# Reshaping a minibinder for a lipocalin-like protein

The target is a lipocalin-like domain-containing protein from Pseudomonadota.

Target sequence: MSNDTRLSSDLPTRLLGTWRMLSWKRVLVSSGEESDVLGPNPFGYISYAPDGRLMVFVLKSGRPKPKSSPPSPEEKIALFDSLFTYVGSYEVLADRVIHTLDGSWNELWTGTKQTRLLSFSGENLIYTTPETIDPVDGRLCTYRVEFERA

Starting minibinder: NNNVKAARIIIKRLKELLRQNDKKGFRRALEFYLNFFPFSVTEDEEFKKLKKEYLKLLREAYKKFEKQ

Predicted complex (target, then binder):
């Protein structure tokens, strides 16, 4: 059982290592109903190294192998739209981690800072967002991403 | 501030797609940017303003495209 919904002074040490993505959920504010954002079985890892390096690699569920070699333009779009990956550095604060992106699959993101609100559910790492509007259906929601130690 | 620069580019593109009445392109762009704004928690006042503008733009677009 974990009471650690607030981050301790040990958070930098606790984050060290590699985390395997279990889920990325949308949570409706009105009902608490959850649904999958990246499909039911996303694939991904986040690594926080002692030297301050951060590495992120995430794939949506169900990426088929391309039927063309090299892939067709349509296959390139589908493959590009179903992943995100970046590298950079990180800084741990009381209740969040800041990612500074040095390189990114989406060049618009290179050089930006991404903030992740953190908590733990037992041994699992949780990212959450404040309330926002889901762009697909316009509903008020939060997002919750859950990881286990790899 | 690179987050502000990125936010402006994203908002400009979404506005262009809305003006073009390009529902399919608008939704694809939103899905591509899905996690930029929700996970960008920051104290930068210009970014906070842009995030509010982004949310207002989503509401406007939703209203427009749901009537089609």

Every structure here, and every verdict on whether binding rises, falls or holds, is computed rather than measured.

## Helices 1 and 2 and the target's loops

What would you expect from R27→W, which replaces a helix 2 arginine hydrogen-bonded to the backbone of target V136?

Probably weaker binding, so the starting design remains the incumbent, the best so far. W27 only grazes target P135, apparently a poor exchange for a hydrogen bond.

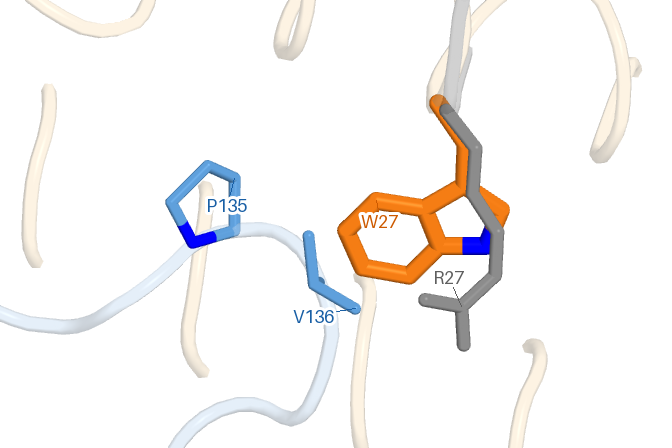
R27→W beside target P135 and V136, with the old side chain gray, the new one orange and target residues blue. The close-ups each come from a single predicted structure, whose polar contacts are dashed; only those that persist from model to model count as bonds in the text.

Does F32→Y, where helix 2 rests on target F80 and N106, improve recognition?

Yes, predicted recognition improves, and this mutant becomes the incumbent. Y32 keeps both contacts, reaches target L108 and hydrogen-bonds to N106 through side chain and backbone. The hydroxyl likely adds a polar anchor without sacrificing ring packing.

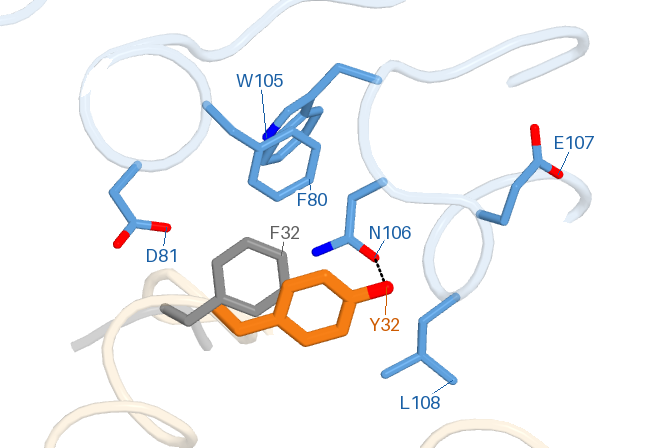
F32→Y near target F80, N106 and L108.

N3 in helix 1 lies against target T112 and K113, hydrogen-bonding to the latter's backbone. What is your best estimate for N3→L?

Binding weakens greatly, by this estimate. Leucine's side chain cannot make that bond and scarcely reaches either residue. Binder A6 and I10 also lose target L108, suggesting that N3 holds helix 1 in place.

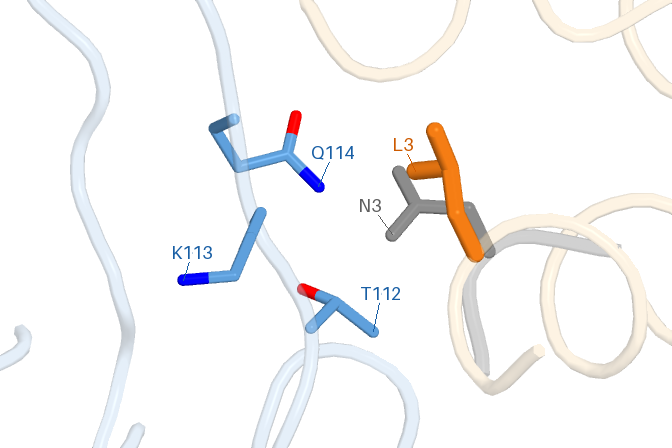
N3→L beside target T112, K113 and Q114.

I9 touches target L108, while Y62 in helix 3 meets target D137 and G138. Suppose I9→M/Y62→K were present: would the binder be poorer?

Yes, it is predicted to be poorer. M9 still touches L108, and K62 keeps a hydrogen bond to the D137 backbone but loses the ring's packing. That loss may matter, though either replacement could be responsible.

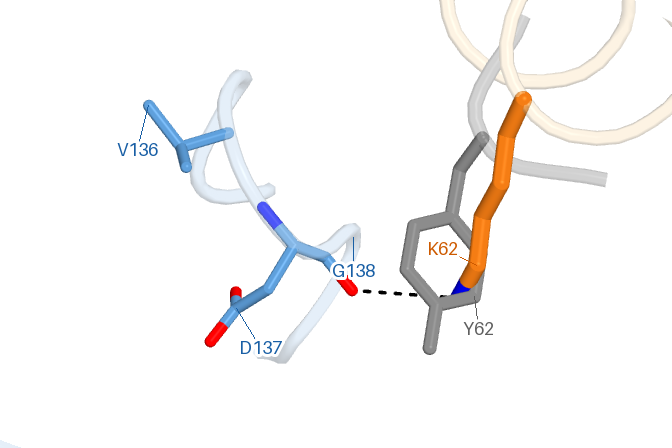
Y62→K near target V136, D137 and G138.

## Around target W24, W109 and Y143

F39, ending helix 2, contacts target W24, R116 and T129, and L55 in helix 3 touches target I133. What should F39→Y/L55→I do to binding?

Probably nothing, and the incumbent stays. Y39 hydrogen-bonds to W24 and reaches target Y143, but gives up R116 and a backbone bond to target T115. I55 only brushes I133. The gains and losses may cancel.

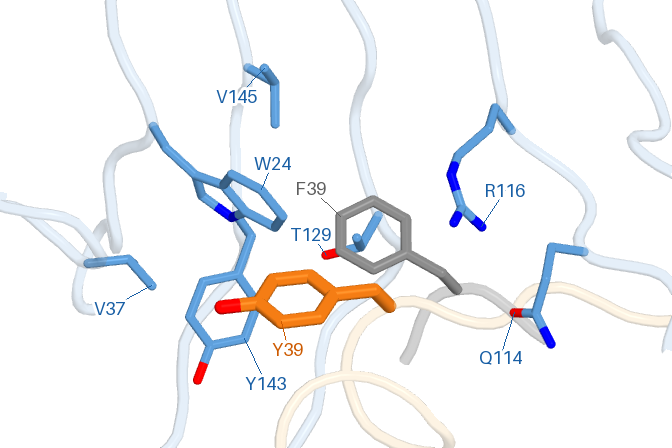
F39→Y among target W24, R116, T129 and Y143.

A6 sits on target L108, and F36 on target W109, T112 and Q114. Does A6→V/F36→M confer better recognition?

No, modelled recognition worsens. V6 adds W109 and T112, and M36 trades T112 for target Y86 and W105, while binder Y32 loses target F80. Flexible methionine may support this patch less well than a ring, or valine may shift helix 1.

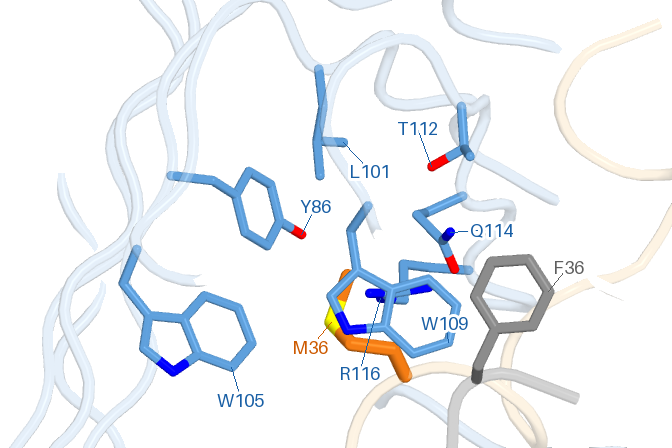
F36→M near target Y86, W105, W109 and Q114.

Could you estimate the effect of I9→T/L34→R, given that I9 touches target L108 and L34 has no steady partner in the incumbent?

Binding is estimated to strengthen, and both replacements are carried forward. T9 keeps L108, while R34 lightly brushes target V37, D134, P135, V136 and Y143. Attraction to acidic D134 is plausible, but these faint contacts do not explain the gain.

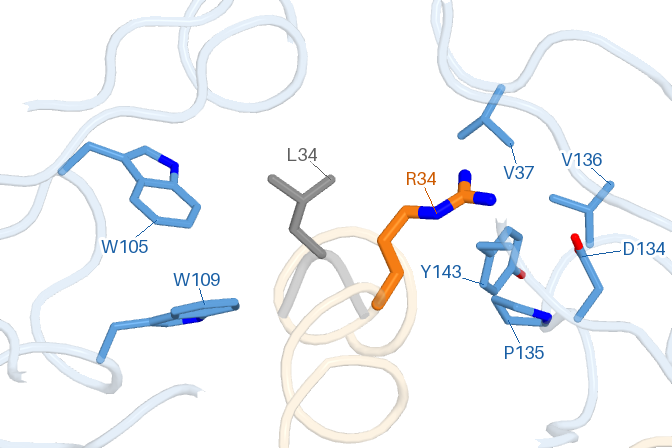
L34→R near target V37, D134, P135 and Y143.

N2 hydrogen-bonds to the backbone of target G111, P38 meets target T132 and Y143, and F39 nestles among target W24, R116, T129 and V145. Would N2→Y/P38→K/F39→V make a poorer binder?

Yes, a far poorer one in the prediction. This mutant cannot be placed reliably on the target, so its contacts are unknown. Disturbing several anchors together may be the cause.

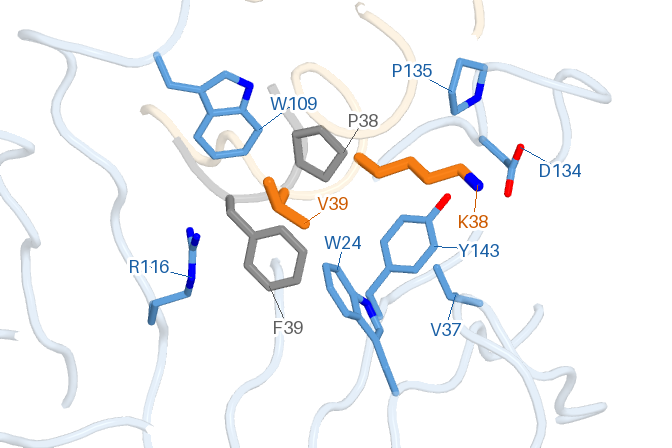
F39→V and P38→K with target W24, R116 and Y143.

R34 skims the target loop around P135, F39 lies on target W24 and R116, and Y62 meets target D137 and G138. What would you expect of R34→F/F39→Y/Y62→W?

Probably no change in binding, so none is kept. F34 finds target W24, L38 and F84, Y39 hydrogen-bonds to W24, and W62 covers target I133, P135 and G138. Losses may offset this: Y39 leaves R116, and binder N35 leaves target W24 and W109.

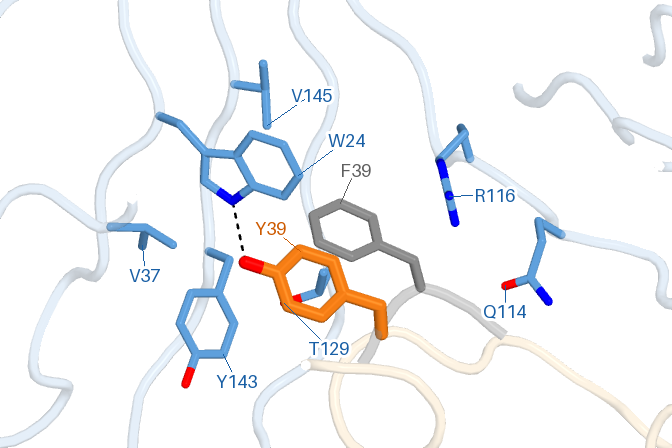
F39→Y beside target W24, T129 and Y143.

N35 lies against target W24 and W109, P38 against target T132 and Y143, and Y62 against target D137 and G138. Does N35→F/P38→A/Y62→H improve recognition?

Yes, computed recognition improves, giving a new incumbent. F35 fits among target W24, V37, F84, W109 and Y143, A38 retains Y143, and H62 hydrogen-bonds to the backbones of target P135 and G138. A ring plausibly suits that hydrophobic cluster better than an amide, although the credit cannot be divided among the replacements.

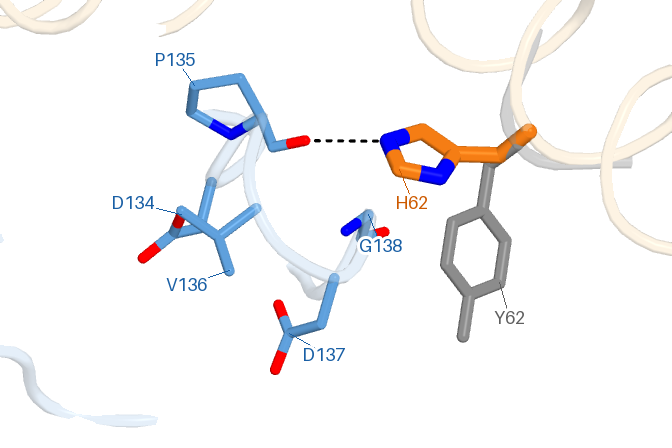
Y62→H beside target P135, D137 and G138.

R28 forms a salt bridge with target D81, and F35 occupies the hydrophobic cluster. By your best estimate, does R28→M/F35→L strengthen, weaken or preserve binding?

It weakens binding sharply, by this estimate. Neutral M28 has no lasting partner, and L35 retains only target W24. Losing the charge pair, the broad aromatic packing or both could account for the drop.

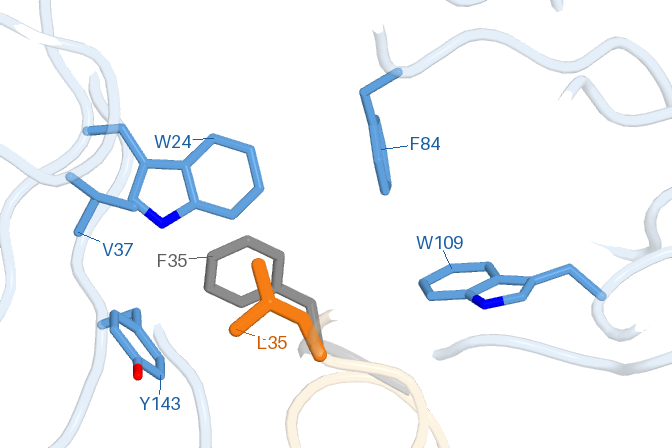
F35→L among target W24, V37, F84, W109 and Y143.

Y32 engages target F80 and N106, and F36 covers target W109, T112 and Q114. With Y32→N/F36→G, would the binder be poorer?

Yes, it is expected to be much poorer. Both small residues make only glancing contact, and a new salt bridge from binder E31 to target K60 does not compensate. Removing the rings likely leaves gaps, and glycine may also loosen helix 2.

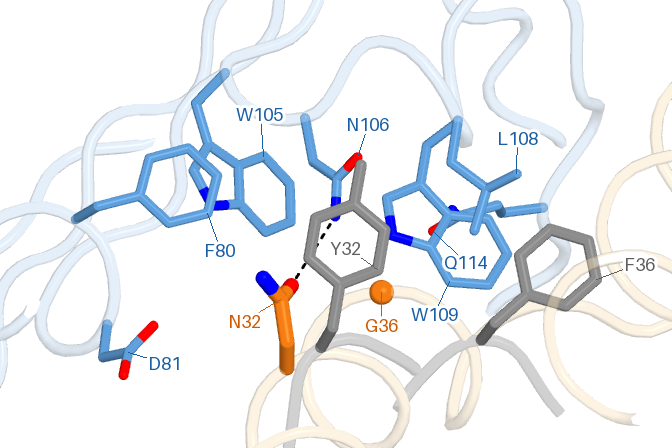
Y32→N and F36→G near target F80, N106, W109 and Q114.

## Around target I133 to G138

F39 contacts target W24, R116, T129 and V145, and L58 in helix 3 touches target I133. What, if anything, would F39→W/L58→F do to binding?

Probably nothing, so the incumbent holds. W39 extends to target Y127 and T128, and F58 to target P135 and G138, but binder F36, V41 and R59 lose contacts. Larger rings seem to fit at their neighbours' expense.

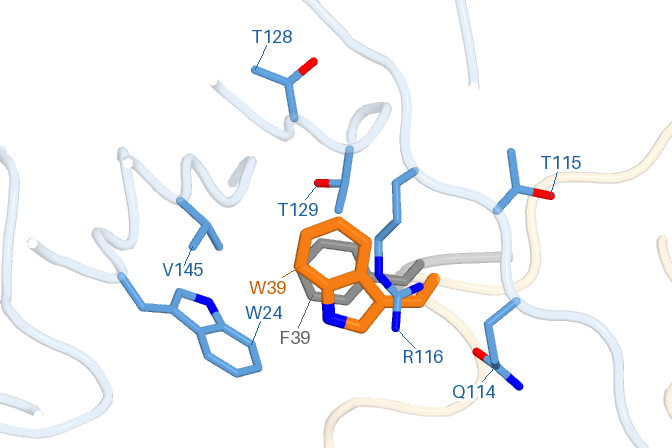
F39→W among target W24, R116, T128 and T129.

Y32 hydrogen-bonds to target N106, Y54 has no steady target partner, and L55 rests on target I133. Is recognition improved by Y32→F/Y54→K/L55→K?

No, predicted recognition worsens. F32 keeps its packing without the hydrogen bonds, and neither lysine holds on to the target. This fits the earlier advantage of tyrosine at 32, though lost helix 3 packing on I133 may contribute.

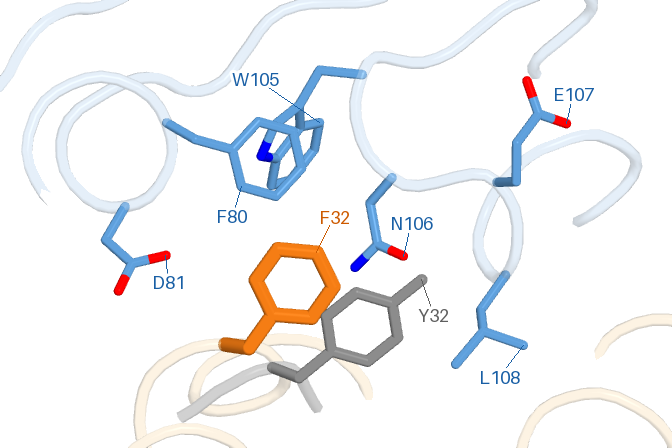
Y32→F near target F80 and N106.

How would you estimate the effect of L30→A, where helix 2 meets target P135?

Binding strengthens, by this estimate, and the mutant becomes the incumbent. A30 touches both target P135 and V136, and binder R27 and E31 now settle against V136 too. The smaller side chain probably lets the helix approach this loop, even though binder R34 nears the like-charged target R26.

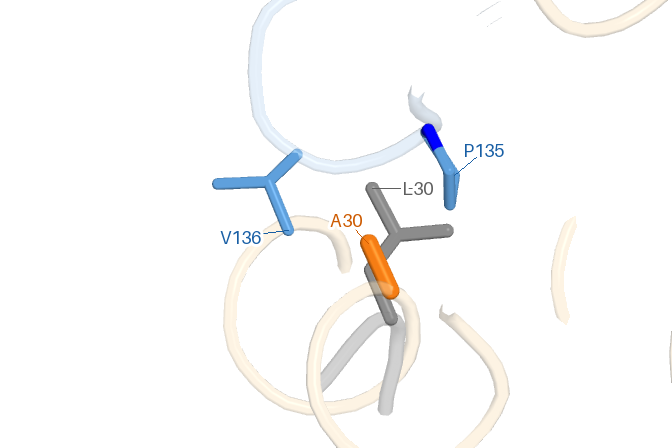
L30→A beside target P135 and V136.

Suppose Y54→N were present, replacing a helix 3 ring that just grazes target P135. Would the binder be poorer?

Yes, poorer as modelled. N54 makes no steady target contact, binder F36 loses target T112, and binder S40 loses a hydrogen bond to target Q114. The tyrosine may act indirectly by supporting the binder's shape.

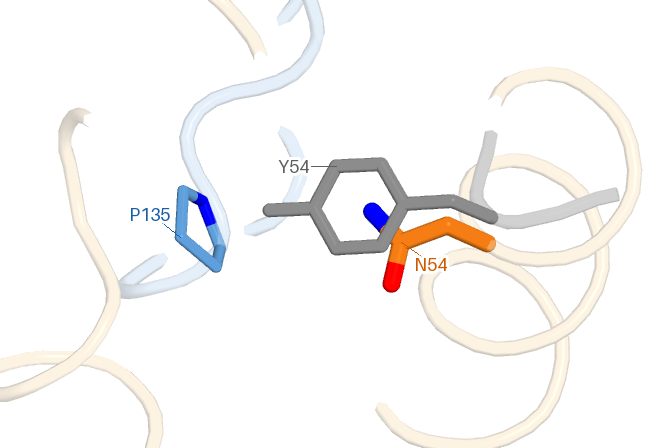
Y54→N near target P135.

## Helix 1 and the contact face of helix 2

What would you expect from L18→I, at a helix 1 position without steady target contact?

Probably no effect on binding, and it is not kept. I18 also stays clear of the target, which likely explains why this conservative replacement matters little.

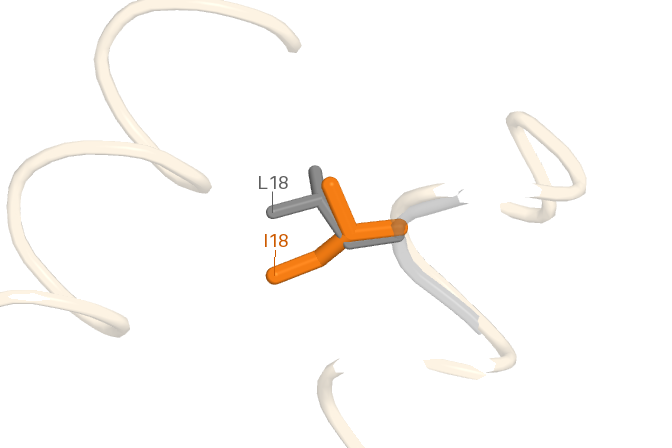
L18→I, with no target residue close enough to draw.

R34 now forms a salt bridge with target D134, F36 covers target W109, T112 and Q114, and F39 meets target W24, R116 and T129. Does R34→E/F36→W/F39→L improve recognition?

No, computed recognition worsens greatly. E34 hydrogen-bonds to target T132 and W36 to Q114, but the salt bridge disappears, and L39 loses W24 and the backbone bond to target T115. Charge reversal near D134 and the missing ring at 39 are both plausible causes.

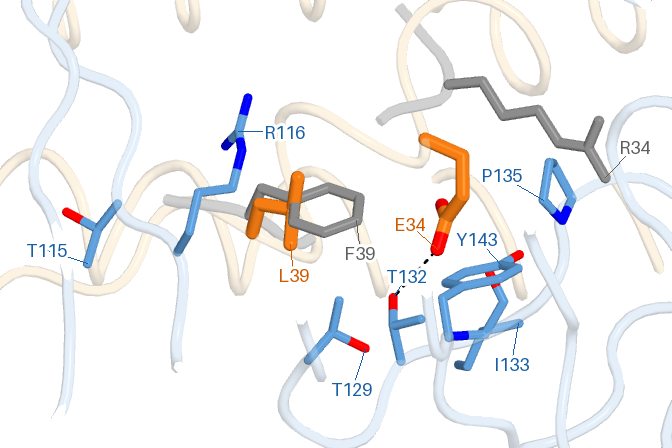
F39→L and R34→E near target R116, T129, T132 and Y143.

## The whole interface

The best design carries I9→T/L30→A/F32→Y/L34→R/N35→F/P38→A/Y62→H and is predicted to bind far better than the start.

Its sequence: NNNVKAARTIIKRLKELLRQNDKKGFRRAAEYYRFFFAFSVTEDEEFKKLKKEYLKLLREAHKKFEKQ

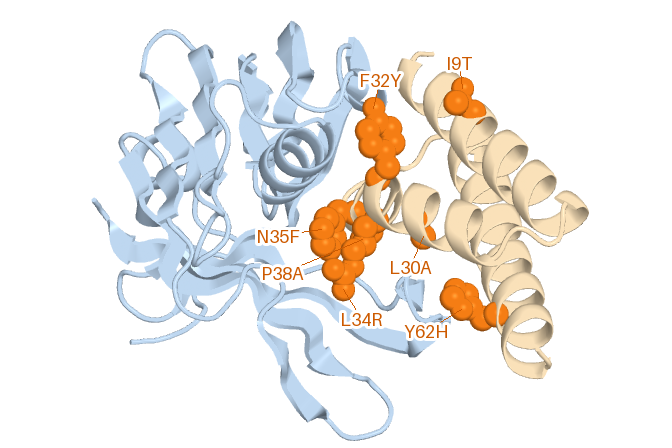
The final complex, with the target pale blue, the binder pale orange and side chains that differ from the start as orange spheres.

The predictions favor an aromatic face on binder helix 2: Y32 bonding to target N106, F35 and F36 around target W109, and a ring at 39 against target W24. Single replacements support tyrosine at 32, a small residue at 30, and hydrogen-bonding asparagine at 3, as well as keeping R27 and Y54.

Combined replacements suggest, less firmly, arginines at 28 and 34 opposite target D81 and D134, hydrophobic residues at 55 and 58 against target I133, and a hydrogen-bonding ring at 62. The predictions disfavor stripping rings from positions 32, 35, 36 and 39 or trading polar anchors for hydrophobic side chains, and they give no reward for extra bulk alone.